The binder covers a surface of the target, a DUF6647 domain-containing protein from a marine metagenome, that includes a largely hydrophobic helix near the C-terminus, its flanking loops, and a more polar loop from earlier in the chain.

Target sequence: MIELVMGLMIWISTQTGWPVPEPPEIVYIESSQEMFLLSNDCHNEPNQPICSTYNPDHSNILGLYNNEIKTIFLEKDFWWASVRDQSILLHELVHHMQYTKNWEHYRKKCKGDIEKEAYDLQEKWLAIRGLDLGKTIDLGPLMRHVLTQCDIM

Starting design, a 94-residue minibinder: MIDSIRKILKSLLKSDAFKEALKELKENSKDSRAPSIKKYVEDKTKTEEGLFKFVEAVLKAIKSGSRLFNSDFSREDREYILINLILNFAKRQQ

Every structure and every effect on binding described here is computed rather than measured. Each variant is compared with the parent, the best design up to that point.

## F18W and L59G

Together, F18W and L59G are predicted to destabilize the complex severely. In the parent, binder F18 (helix 2) grazes target L142, and binder L59 (helix 4) grazes target V146 and I152. The variant has no reliable placement on the target. Added bulk or a cavity left by glycine could each disturb the binder's packing.

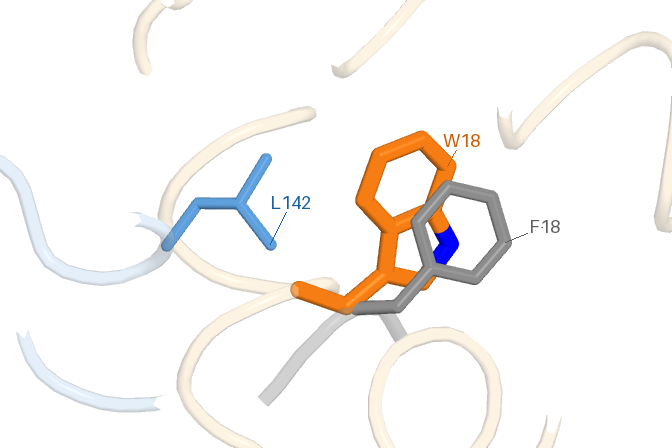
F18W near target L142, with the old side chain in gray, the new one in orange and target residues in blue. The close-ups each come from a single predicted structure, whose polar contacts are dashed; the discussion ignores those that don't recur across predictions.

## E79N

E79N comes out far behind in the prediction. Binder E79, in helix 5, lies against target G140, P141 and L142 and hydrogen-bonds to the backbone of L142 and M143. Such backbone NH groups at the start of a helix are natural partners for a carboxylate. The shorter, neutral asparagine only brushes L142, and binder R75 also loses contact with target L139 and G140.

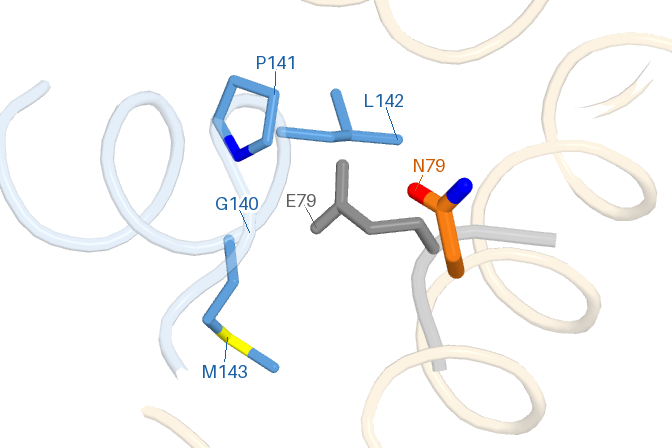
E79N beside target G140, P141, L142 and M143.

## S71V and L82N

The pair S71V and L82N is predicted to diminish binding sharply, leaving no dependable pose. Binder S71, in a loop, lightly touches target D57 and H58, while binder L82 in helix 5 rests on target L142 and M143. A polar amide against those hydrophobic side chains is a plausible cause, although the valine may contribute.

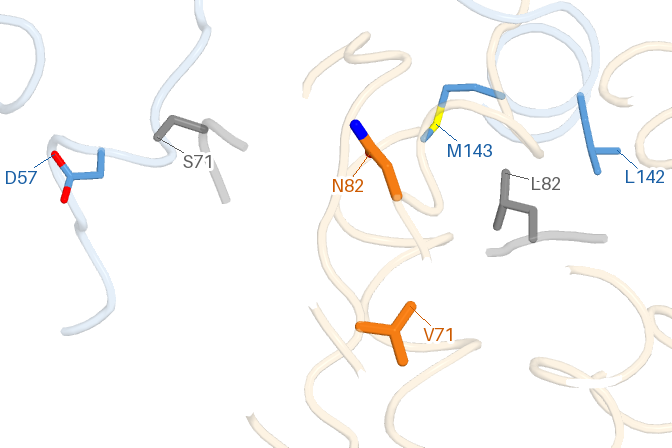
L82N and S71V laid onto the parent's pose, with target D57, L142 and M143.

## R67G and S71N

With R67G and S71N, the design comes out ahead in the prediction and becomes the parent. Binder G67 gives up the arginine's packing on target H58 and N60 but retains the backbone hydrogen bond to H58. Binder N71 settles against target D57 and H58, which serine hardly reached. Glycine's flexibility, asparagine's longer polar side chain, or both may help the loops fit together.

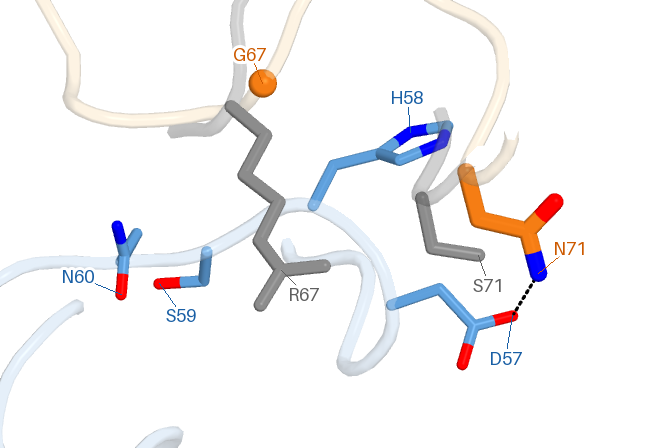
R67G and S71N beside target D57, H58, S59 and N60.

## E79L

A large loss of binding is predicted for E79L. Leucine still packs against target L142 and M143, but its side chain cannot hydrogen-bond to their backbone. The binder shifts, gaining a hydrogen bond from its S11 to target Q149 while losing contacts with target D57, D138 and I152. Hydrophobic contact apparently cannot replace the glutamate's polar anchoring.

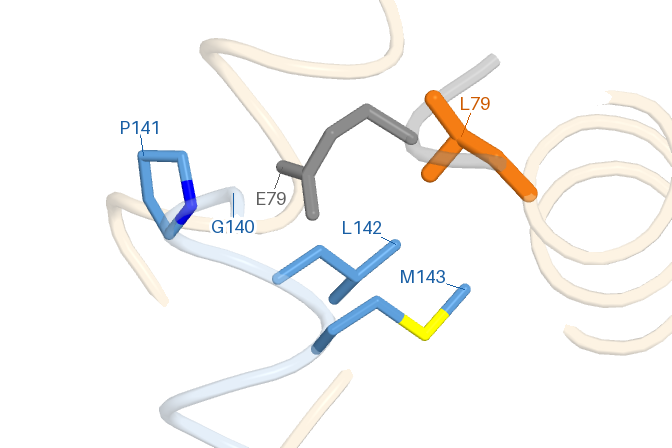
E79L beside target G140, P141, L142 and M143.

## L12F, S64H and R75D

Combining L12F, S64H and R75D is predicted to destabilize the complex greatly, and no trustworthy pose emerges. In the parent, binder L12 (helix 1) packs against target V146 and I152, binder S64 (helix 4) meets target N40 and I50, and binder R75 (helix 5) lies along target D138 to G140. The larger rings may crowd their sites, and aspartate may repel D138, but these effects cannot be separated.

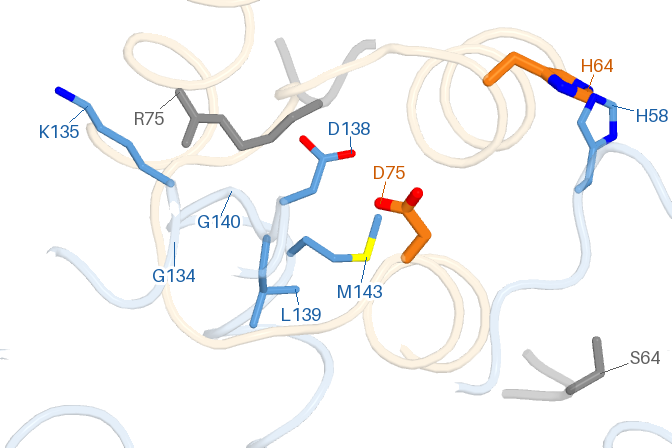
R75D and S64H laid onto the parent's pose, with target residues including H58, D138, L139 and G140.

## G50D, G67N and R75F

G50D, G67N and R75F leave predicted binding essentially unchanged and are not kept. Binder position 50, in helix 4, has no lasting target contact in either form. Binder N67 packs on target H58 without the glycine's backbone hydrogen bond, and binder F75 leaves the target's D138 loop for H58, S59 and N60. Gains and losses may cancel, and in this combination arginine at 75 is dispensable.

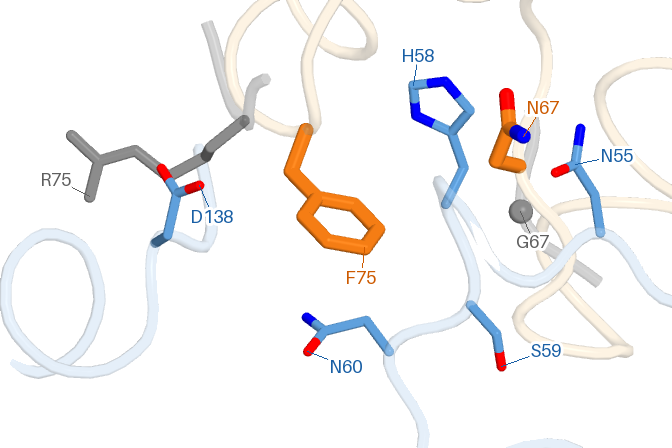
R75F and G67N, with the parent laid onto the new pose, near target N55, H58, S59, N60 and D138.

## A17Y

A17Y puts the design well behind in the prediction, by a large margin. Binder A17, in helix 2, sits against target H145. Tyrosine keeps that contact and reaches target P141, while binder S15 loses touch with H145. The ring may be too bulky for this close approach of helices, though the contacts alone hardly explain so large a drop.

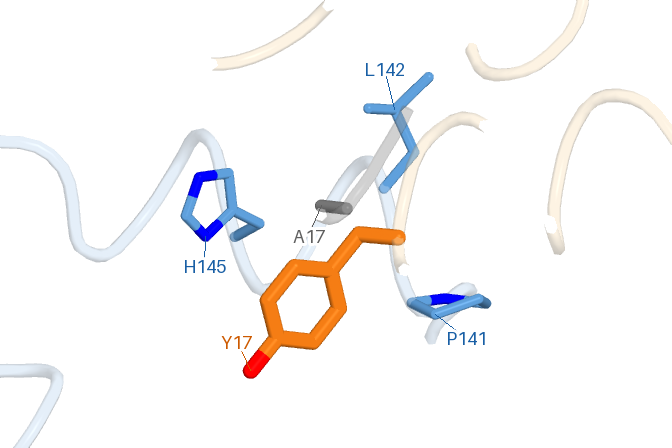
A17Y near target P141, L142 and H145.

## F69K, E76G and R78L

The combination of F69K, E76G and R78L is predicted to boost binding and is carried forward. In the binder's loop, K69 loses the phenylalanine's faint contact with target H58. In helix 5, G76 forms a backbone hydrogen bond to target D138, and L78 trades a salt bridge with D138 for packing on target M143. Binder E20 and E24 also reach target P141, while binder L12 loosens from target V146 and I152. Removing a negative charge near D138 and placing leucine against methionine both seem favorable, but no edit can be credited individually.

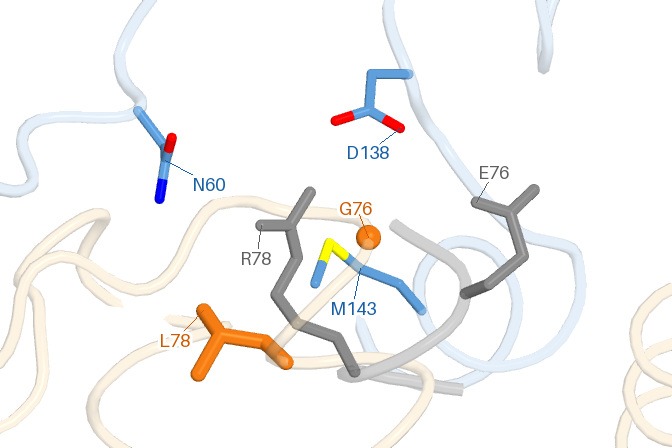
R78L and E76G near target N60, D138 and M143.

## S15Q, L68I and E79D

Predicted binding falls steeply with S15Q, L68I and E79D. In the binder's loops, Q15 gains packing on target H145 and I68 loses a marginal contact with target N55. Binder D79 touches target M143 but lacks the hydrogen bonds to the L142 and M143 backbone. Aspartate may be too short despite having the same charge, though the other edits could share responsibility.

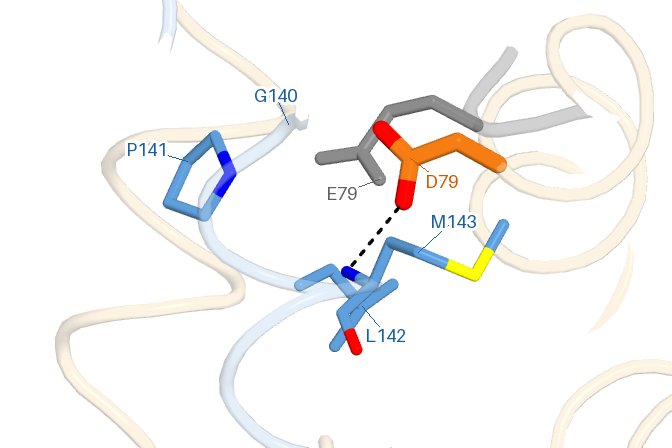
E79D beside target G140, P141, L142 and M143.

## E79R

E79R is predicted to diminish binding, plainly though not drastically. Arginine packs on target M143 but forms neither of the glutamate's hydrogen bonds, as expected of a donor facing other donors. Binder A17 and A21 gain contacts with target P141 and L142, which may soften the loss. Every replacement at 79 so far gives up the same backbone interaction.

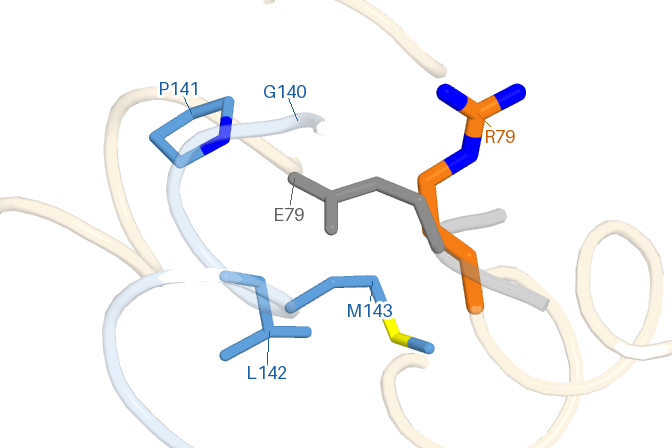
E79R beside target G140, P141, L142 and M143.

## I62V, K63G and L68I

The variant carrying I62V, K63G and L68I comes out far behind in the prediction. In binder helix 4, V62 retains target M143 and L147 but no longer reaches V146. Binder K63 hydrogen-bonds to the backbone of target V146, Q149 and I152, whereas glycine merely skims M153. Binder I68 again loses target N55. Lysine's amine suits the carbonyls exposed at the end of a helix, so its removal is a likely contributor.

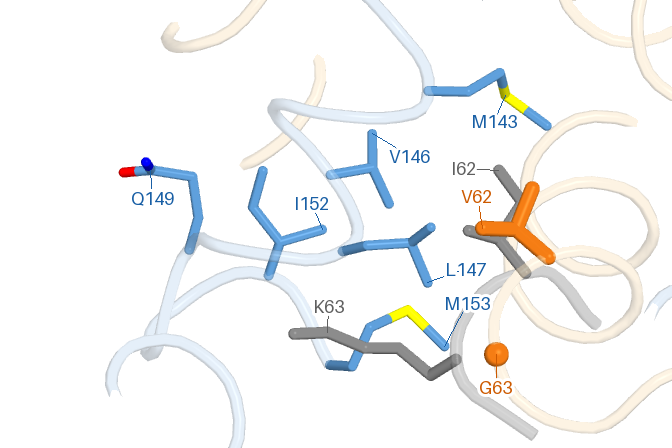
K63G and I62V near target M143, V146, L147, Q149, I152 and M153.

## S36K

S36K makes no appreciable difference to predicted binding, and the parent stays. Binder position 36 lies in helix 3, where neither serine nor lysine makes steady contact with the target. The added charge presumably faces solvent.

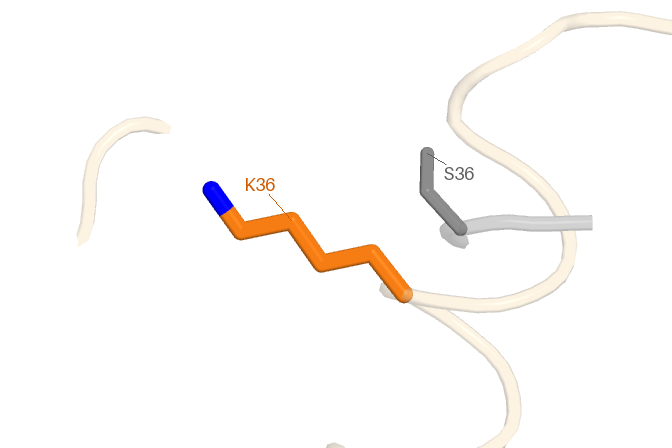
S36K, with no target residue close enough to be drawn.

## L12K

For L12K, the prediction is a strongly destabilized complex with no credible pose. In the parent, binder L12 only lightly touches target L142, H145, V146 and I152. These surroundings are mostly hydrophobic, so a charge may be costly here, or the leucine may be needed for the binder's own packing.

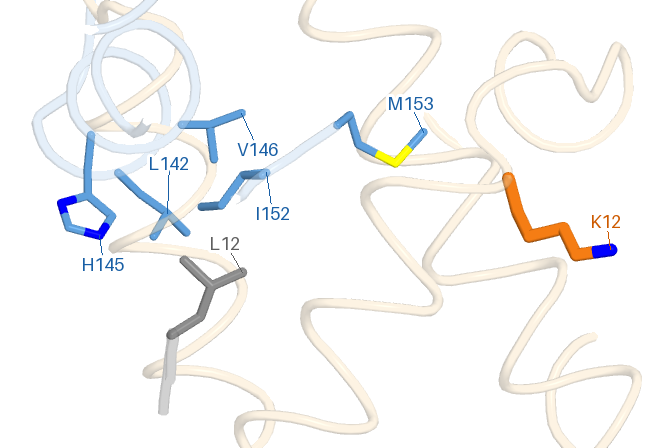
L12K laid onto the parent's pose, with target L142, H145, V146, I152 and M153.

## K60N

K60N is predicted to stabilize the complex and joins the parent. Binder K60, in helix 4, packs against target M153, which asparagine scarcely touches. Elsewhere, binder F73 gains a backbone hydrogen bond to target N60, and binder K63 loses its bond to target Q149. The local contacts do not explain the improvement, which may reflect a subtle reseating.

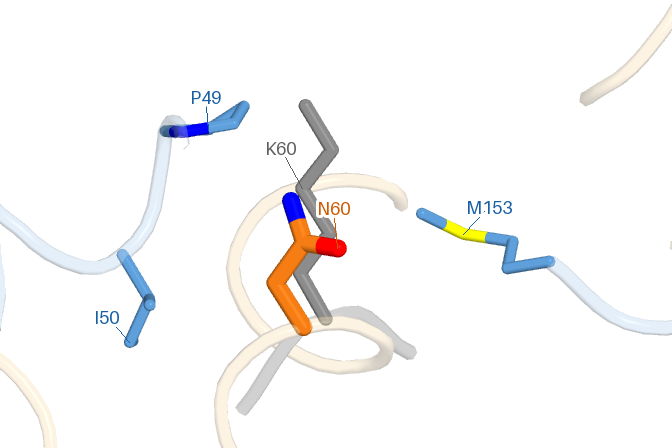
K60N near target P49, I50 and M153.

## I83T

With I83T, the design falls behind in the prediction. Binder position 83, in helix 5, only grazes target L142 with either side chain, but the backbone hydrogen bonds from binder N71 and F73 to target N55 and N60 disappear. Threonine is more polar and less suited to helices, so the effect may be indirect.

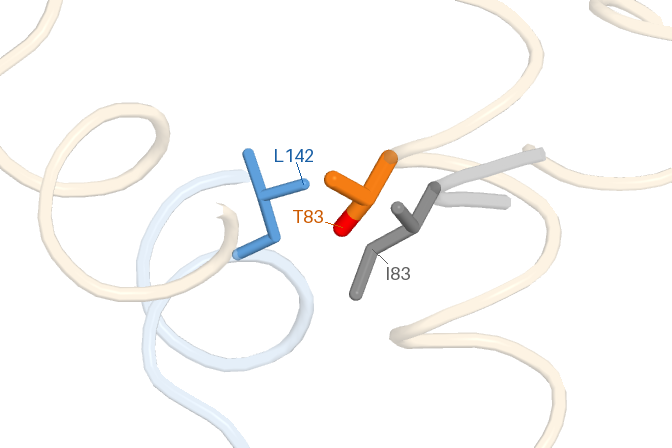
I83T near target L142.

## The resulting design

The best design carries K60N, R67G, F69K, S71N, E76G and R78L. It comes out far ahead of the start in the prediction, with a confidently modelled interface.

Final sequence: MIDSIRKILKSLLKSDAFKEALKELKENSKDSRAPSIKKYVEDKTKTEEGLFKFVEAVLNAIKSGSGLKNNDFSRGDLEYILINLILNFAKRQQ

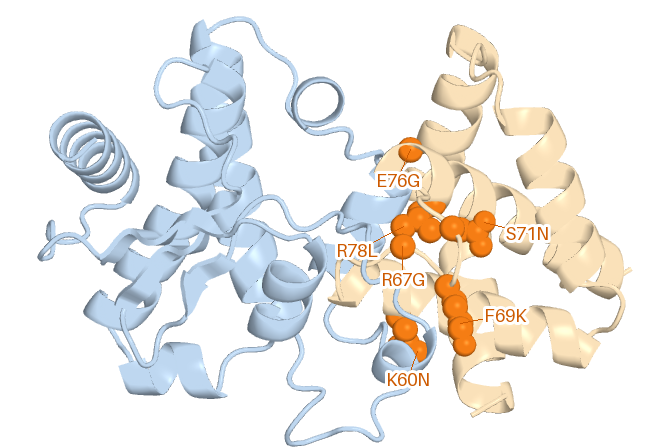
The final complex, with the target in pale blue, the binder in pale orange and the side chains that differ from the start as orange spheres.

The predictions favor a binder that covers the target's P141 to L147 helix and hydrogen-bonds to both of its ends. Glutamate at binder position 79 is the best-supported requirement, meeting the backbone of target L142 and M143. Lysine at 63 engages the far end, though its value is tested only alongside other edits. Between them, hydrophobic side chains at binder 59, 62, 78, 82 and 86 cover target L142, M143, V146 and L147.

Around this core, binder G65, N71 and F73 make backbone hydrogen bonds to the target's N55 to N60 loop, and binder R75 and G76 hold the region around target D138. The predictions also prefer asparagine to lysine at binder 60. They disfavor replacing E79, a bulky ring at 17, lysine at 12, threonine at 83 and, less certainly, a polar side chain at 82.